Editing a nanobody against a bacterial ASCH domain

The target is a bacterial ASCH domain-containing protein: MNHLVFLEPRAMELEKILSGVKTMIAKEFDPARSNGHSVRPGDRLYFLRNKDECDLRVKATVVRVVPLINCLNEDLSQTLKEMQPKLQLTEEQFDFWSTTKQVLLVEFVSAQKITPIHVASNKITDRSDWIAFEDFSLITE

The starting nanobody, numbered sequentially rather than by an antibody scheme, is the initial template: DVQLQESGGGLVQAGGSLRLSCAASGSISDFFIMGWWRQAPGKEREFVARIDSKRRTALADSVKGRFTISIDSAENTLALQMNRLKPEDTAVYYCFAYNYNGYWGQGTQVTVSS

Predicted complex (target, then binder):
């Protein structure tokens, strides 16, 4: 499975990923909603700088998923702090995630630049920061 | 496809006890997390308890000391023991399981009368 992952440009996440200091990203998980898509080891991540970018510039491979499903706030904050060397969250991001009900921490390796792949914005109707897709033909012209 | 089925709900007086069970169509050892959520009328579904594959547990503050979550490997079931029940515990209780996908049961009604 492949995933489009829209990053937060004010946090310089793409730059942190390319430098190799950031190897983990947080994903919201809502167990009350069926979205039919999951993330698992071996999945491919394709990063975009933000929601306005149409070019995939970086790929990586998922190696671990740490589910933090309805952890207590203290336990969640402690885990986020322990994972900060990989997560590289800003203070604002840390505050946001530490109050989120259900979180998946997704660790990846082999982050590398790719020849940019243009995403057809008319084929991306989901406003989520995280979009699963099976085939590039579904998102390209 | 995993199917989850809850059982053990019913009507009980305040102070009483109930034991909920959740049976899975596959082996429950395949899940990283299993748990219980509940939904009272007019409210959003809320967390009750969860257990992970290492048997570490977490419970909502409102049920700590009264509820116990456990896995029965011999019966291939998740259980929720509910003691000292209060009218505020009245809700539909849903079994949840996670193995990179999330799965929900159909729910079982628990009604606690005063």
């Amino acid at each position: 499975m492949n995933h489009l992952v829209f990053l937060e440009p004010r946090a310089m996440e793409l730059e942190k990923i390319l430098s190799g200091v950031k190897t983990m990203i947080a994903k919201e998980f809502d167990p009350a909603r069926s979205n039919g898509h999951s993330v698992r080891p071996g999945d491919r991540l394709y990063f975009l700088r933000n929601k306005d970018e149409c070019d995939l510039r970086v790929k990586a491979t998922v190696v671990r998923v740490v589910p933090l499903i309805n952890c207590l706030n203290e336990d969640l904050s402690q885990t986020l702090k322990e994972m900060q060397p990989k997560l590289q969250l800003t203070e604002e991001q840390f505050d946001f995630w530490s109050t989120t009900k259900q979180v998946l921490l997704v660790e990846f390796v082999s982050a590398q630049k790719i020849t940019p792949i243009h995403v057809a914005s008319n084929k991306i109707t989901d406003r989520s920061d995280w979009i699963a897709f099976e085939d590039f033909s579904l998102i390209t012209e | 496809d995993v199917q989850l089925q809850e059982s053990g709900g019913g009507l009980v007086q305040a102070g009483g006890s109930l034991r909920l069970s959740c049976a899975a169509s596959g082996s429950i050892s395949d899940f990283f997390i299993m748990g219980w959520w509940r939904q009272a009328p007019g409210k959003e579904r809320e967390f009750v308890a969860r257990i992970d594959s290492k048997r570490r547990t977490a419970l909502a503050d409102s049920v700590k000391g009264r509820f116990t979550i456990s896995i029965d490997s011999a019966e291939n079931t998740l259980a929720l023991q509910m003691n000292r029940l209060k009218p505020e515990d009245t809700a539909v209780y849903y079994c949840f399981a996670y193995n990179y996908n999330g799965y929900w049961g159909q729910g079982t009604q628990v009604t606690v009368s005063s």

All structures here, and all gains and losses in affinity, are computed estimates rather than measurements.

The variant F96L+Y100F+N101D, edited entirely in CDR3, scores far below the template. In the template, Phe96 rests against the target's Phe29, Pro31 and Ile69. Tyr100 lies against target Arg40, Pro41 and Val65, and both its backbone and Asn101 hydrogen-bond to target Ser38. The edits remove a ring, drop a hydroxyl and add a charge. The variant cannot be placed reliably on the target, so its contacts cannot show which edit is costly.

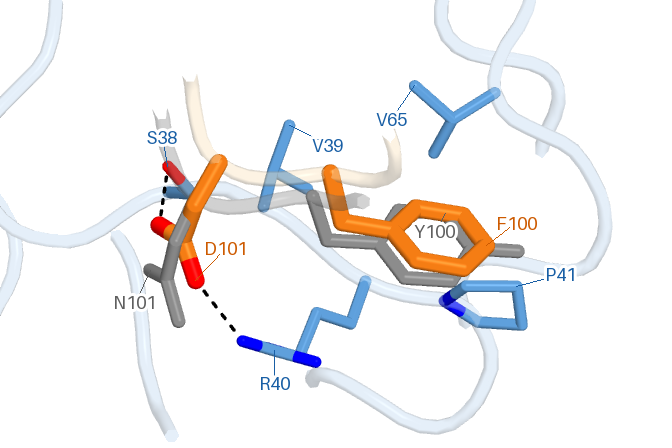
Y100F and N101D near target Ser38, Arg40 and Pro41, with old side chains in gray, new ones in orange and target residues in blue. In every panel, a dashed line is a polar contact in that particular model; the description keeps to bonds found in a majority of the models.

With I33V+R50M+Y98V, predicted affinity falls sharply. The template's Ile33, in CDR1, and Tyr98 both cover target Pro67 and Ile69, and Tyr98 also reaches target Phe29. Arg50, in CDR2, hydrogen-bonds to the backbone of target Ile69. Two shorter side chains may leave this nonpolar patch poorly covered, and methionine cannot donate the hydrogen bond. No dependable complex emerges.

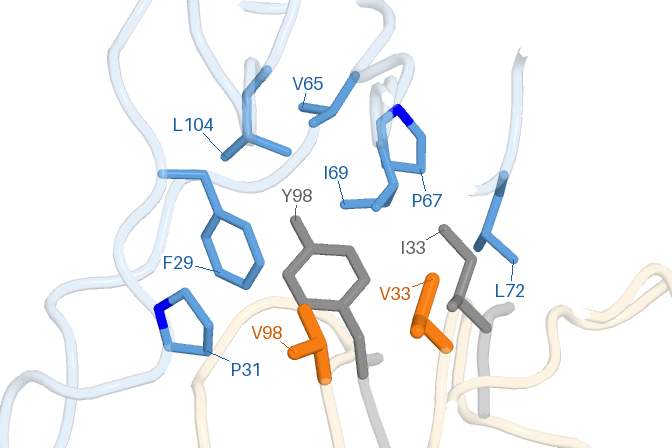
Y98V and I33V beside target Phe29, Pro67 and Ile69.

F96L+Y100W ranks much lower than the template, with an uncertain binding mode. Leucine lacks the flat face that Phe96 offers target Phe29 and Pro31, while tryptophan may not fit where Tyr100 meets target Pro41 and Val65. F96L recurs from the first variant, but neither case separates it from a change at position 100.

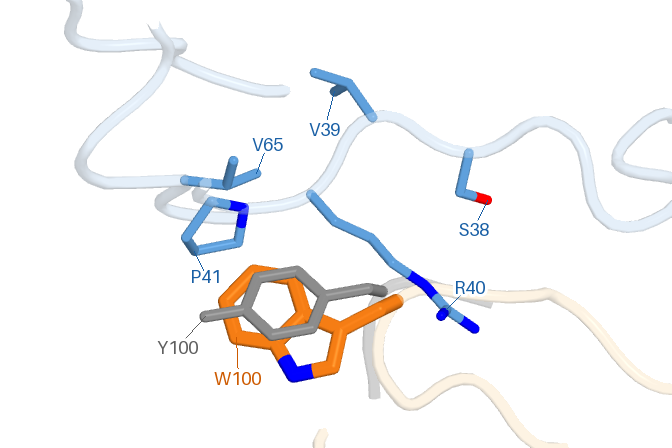
Y100W next to target Arg40, Pro41 and Val65.

I33K+F96V underperforms badly in silico. Both original side chains touch target Ile69. Lysine brings a charge to a nonpolar contact, and valine is probably too short to span target Phe29 and Pro31 as phenylalanine does. These are inferences from the template, since the variant finds no convincing position.

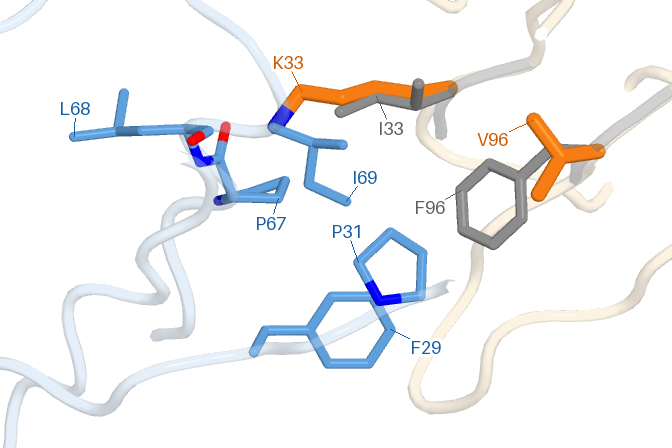
I33K and F96V near target Phe29, Pro31, Pro67 and Ile69, with the variant overlaid on the template's pose.

Predicted affinity drops steeply for Y100H+N101P, and the modelled complex is unreliable. Histidine offers target Pro41 and Val65 a smaller, more polar ring. Proline removes the Asn101 side chain that bonds to target Ser38 and restricts the CDR3 backbone, which could also disturb the neighboring hydrogen bond.

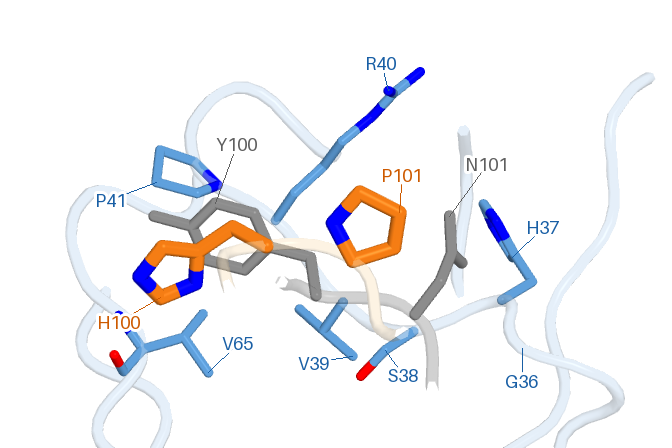
Y100H and N101P alongside target Ser38, Arg40, Pro41 and Val65.

Y100H+N101G likewise scores far below the template and has no well-defined placement. Glycine loosens the loop where proline stiffens it, so rigidity alone is an unlikely explanation. Both variants lose the tyrosine and the side-chain bond to target Ser38, and either loss could matter.

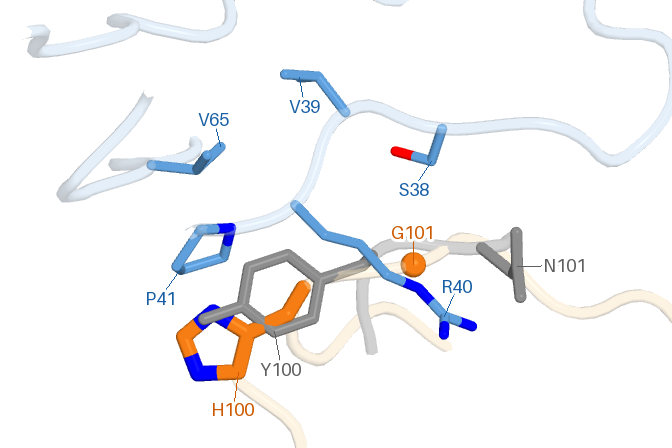
Y100H and N101G facing target Ser38, Arg40, Pro41 and Val65.

F32L+R50N+N101D ranks higher and becomes the template. Asp101 keeps the hydrogen bond to target Ser38 and adds a salt bridge to target Arg40. Asn50 preserves the bond to the backbone of target Ile69, and Leu32 in CDR1 grazes target Pro67, where Phe32 had no lasting contact. Framework Trp37 trades target Ile69 for Pro31. The salt bridge is a plausible source of the gain, though it is not isolated. Since N101D is tolerated here, the first variant probably suffers from its edits at 96 or 100.

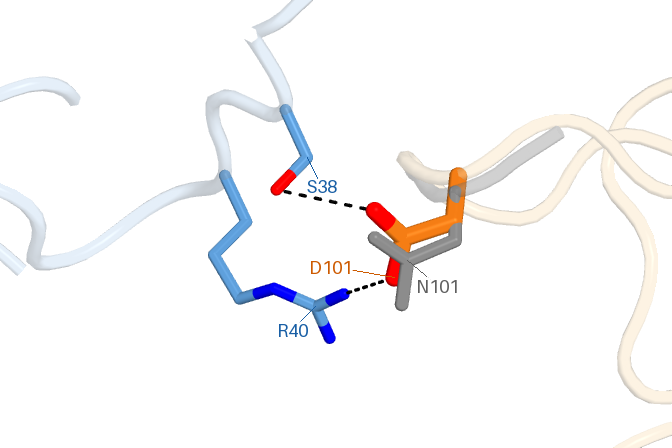
N101D with target Ser38 and Arg40.

For N50K+Y98H+G102N, predicted affinity falls far below that of the new template. Lysine replaces the asparagine bonded to target Ile69, and asparagine adds bulk where Gly102 in CDR3 skims target Phe29. Histidine shrinks the ring that covers target Phe29, Pro67 and Ile69 and makes it more polar, a likely poor match for these residues. The resulting complex is too uncertain to assign the loss.

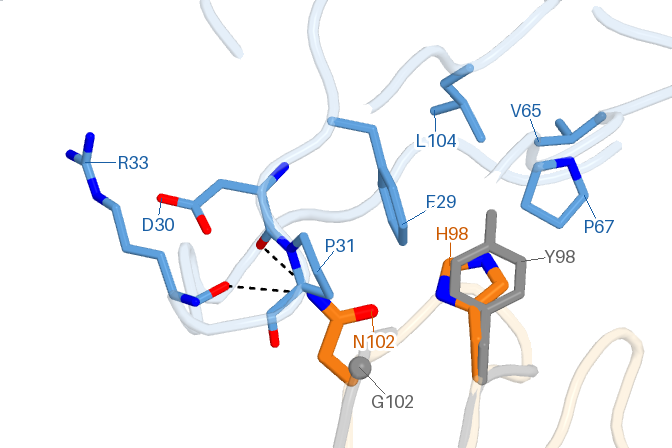
Y98H and G102N around target Phe29, Pro31 and Pro67.

I33M+Y98L+N99E ranks much lower, again without a credible complex. Methionine and leucine remain hydrophobic, but they replace the branched Ile33 and flat Tyr98 that lie over target Pro67 and Ile69, so shape may matter as well as hydrophobicity. Glutamate might be expected to suit target Arg40, which Asn99 in CDR3 brushes, but no net benefit appears.

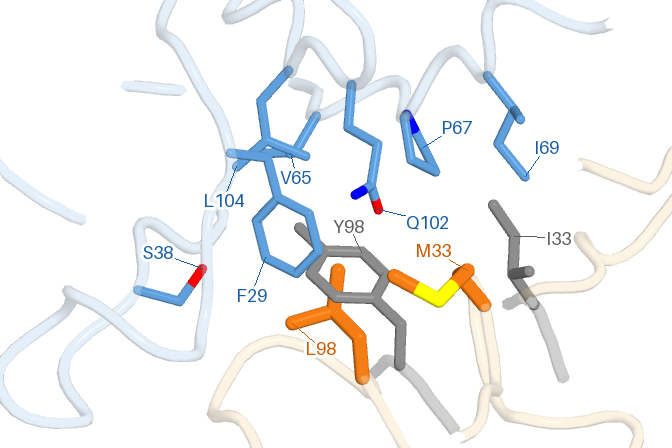
Y98L and I33M near target Phe29, Pro67 and Ile69.

I33V+Y98R+Y100L underperforms the template by a wide margin in silico. Valine shortens the side chain against target Pro67 and Ile69, arginine puts a charge on the same patch, and leucine removes the ring beside target Arg40 and Pro41. With both CDR3 tyrosines gone, much of the fitted surface is presumably lost, and the binding mode is unresolved.

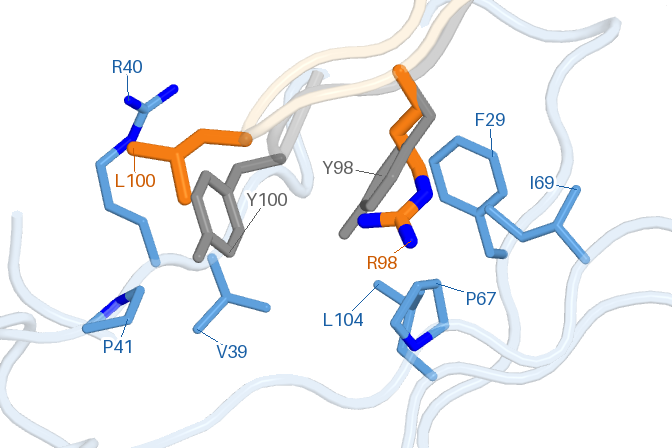
Y98R and Y100L near target Phe29, Arg40, Pro41 and Pro67, with the variant superimposed on the template's pose.

N50K+F96I+N99V also scores far below the template, with no trustworthy placement. Lysine again replaces the hydrogen-bonding Asn50, and valine alters only a faint contact with target Arg40. Isoleucine removes the ring against target Phe29 and Pro31. Leucine, valine and isoleucine at position 96 have now all accompanied large losses, suggesting that an aliphatic side chain is a poor substitute.

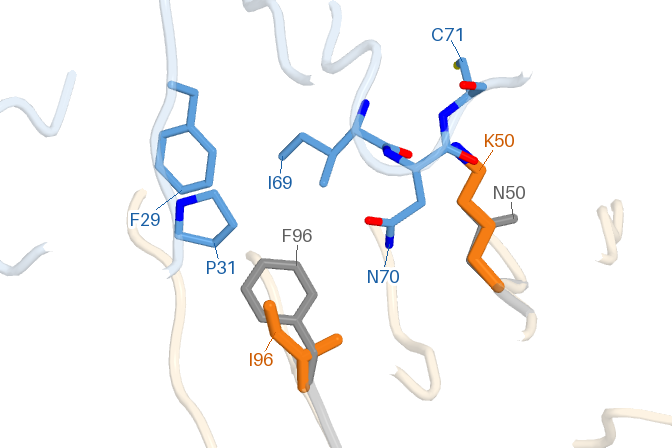
N50K and F96I near target Phe29, Pro31 and Ile69, with the variant laid over the template's pose.

Predicted affinity rises with D30S+G102S, and both edits are carried forward. Position 30 in CDR1 makes no persistent target contact before or after. Ser102 lightly touches target Phe29 and Pro31, where glycine reached only Phe29, and the binder's Leu32 now sits more firmly on target Pro67. The loops may settle more snugly, but such small contact changes do not clearly explain the gain.

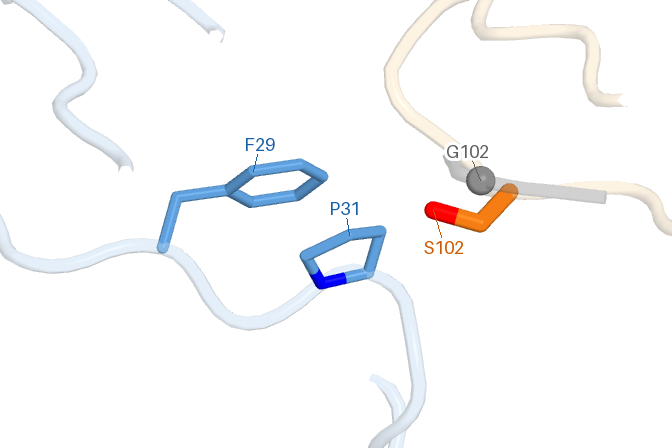
G102S beside target Phe29 and Pro31.

N50K+A58G+N99L outperforms the template in silico and replaces it. Lys50 gives up the backbone hydrogen bond and instead lies against target Ile69 and Cys71, presumably using its long hydrocarbon stem. Gly58 in CDR2 grazes target Cys71 as alanine did, while Leu99 loses the faint contact with target Arg40. In the framework, Trp37 and Phe47 gain contact with target Ile69, and Lys64 with target Leu72. This broader packing may account for the gain. The hydrogen bond is evidently dispensable here, and the earlier N50K variants more likely suffer from their accompanying edits.

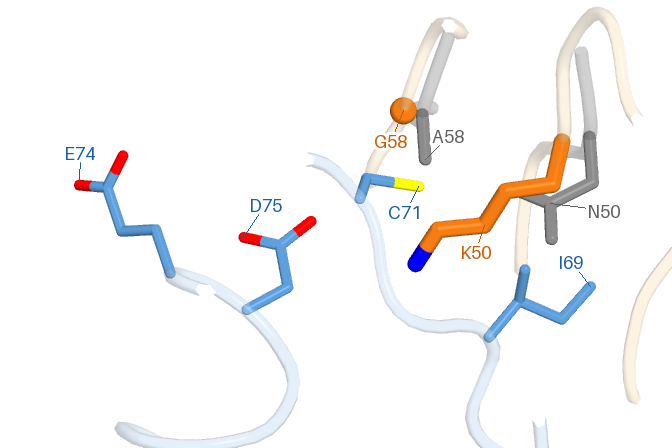
N50K and A58G near target Ile69, Cys71, Glu74 and Asp75.

G58M+Y100N+D101Q ranks far lower, and its position on the target is indeterminate. Glutamine can hydrogen-bond but lacks the charge that pairs Asp101 with target Arg40. Asparagine cannot reproduce the broad contact of Tyr100 with target Arg40, Pro41 and Val65, and methionine may crowd target Cys71. Any of these could contribute.

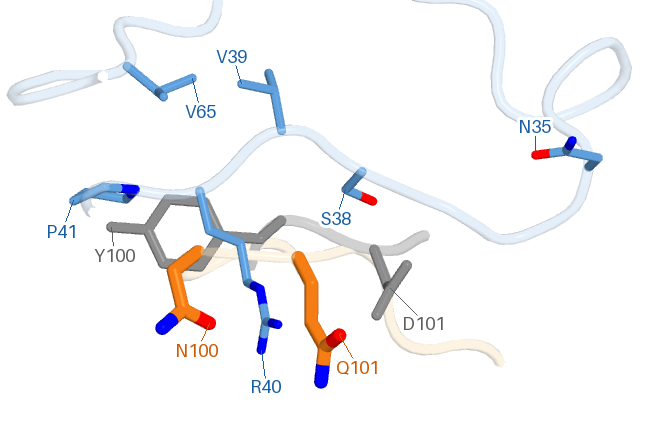
Y100N and D101Q next to target Ser38, Arg40, Pro41 and Val65.

With L32I+F96Y+Y98H, predicted affinity falls heavily and no reliable complex forms. In this template, Leu32 meets target Pro67, Phe96 meets target Pro31, and Tyr98 covers target Phe29, Pro67 and Leu104. Isoleucine moves a branch point, and the other two edits add polarity to nonpolar contacts. Keeping rings at 96 and 98 is not sufficient in this combination, although Y98H, seen in an earlier loss, leaves the effect of F96Y open.

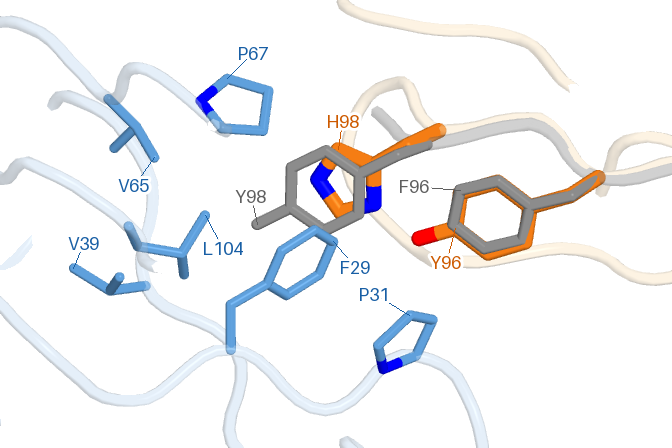
Y98H and F96Y near target Phe29, Pro31, Pro67 and Leu104, with the variant overlaid on the template's pose.

The best design carries D30S+F32L+R50K+A58G+N99L+N101D+G102S. It ranks far above the starting nanobody, and its interface is predicted with moderate confidence.

Its sequence is: DVQLQESGGGLVQAGGSLRLSCAASGSISSFLIMGWWRQAPGKEREFVAKIDSKRRTGLADSVKGRFTISIDSAENTLALQMNRLKPEDTAVYYCFAYLYDSYWGQGTQVTVSS

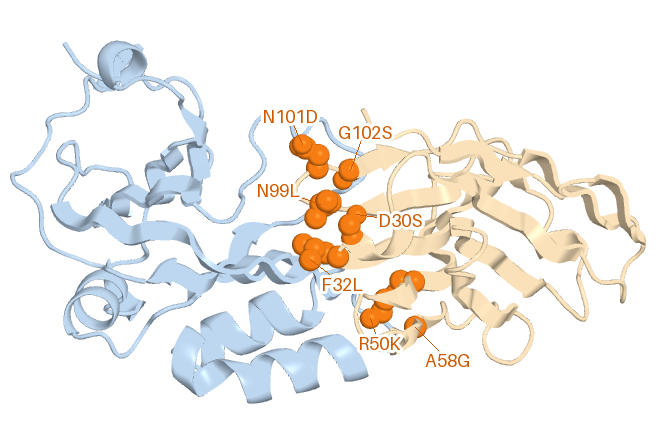
The final complex, with the target in pale blue, the binder in pale orange and side chains that differ from the start as orange spheres.

The predictions favor a binder that covers the target's nonpolar surface with closely fitted side chains. Binder Leu32 and Ile33 meet the target strand at Pro67, with Ile33 extending to Ile69. Aromatic Phe96 lies on target Pro31, and Tyr98 on target Phe29, Pro67 and Leu104. The framework contributes through Trp37, Phe47 and Trp104, which also hydrogen-bonds to the backbone of target Pro31. Position 50 accepts either a hydrogen-bond donor or, in the best design, a long lysine lying along target Ile69 and Cys71.

Around the target's Ser38 and Arg40, the predictions favor tyrosine at binder position 100, reaching target Pro41 and Val65, followed by aspartate for a hydrogen bond and salt bridge. Small residues at 30, 58 and 102 accompany the gains. They disfavor replacing Ile33, Phe96, Tyr98 or Tyr100, especially with smaller or charged residues. Every variant that alters one of these scores far lower, though always with other edits present, so their individual importance remains an inference.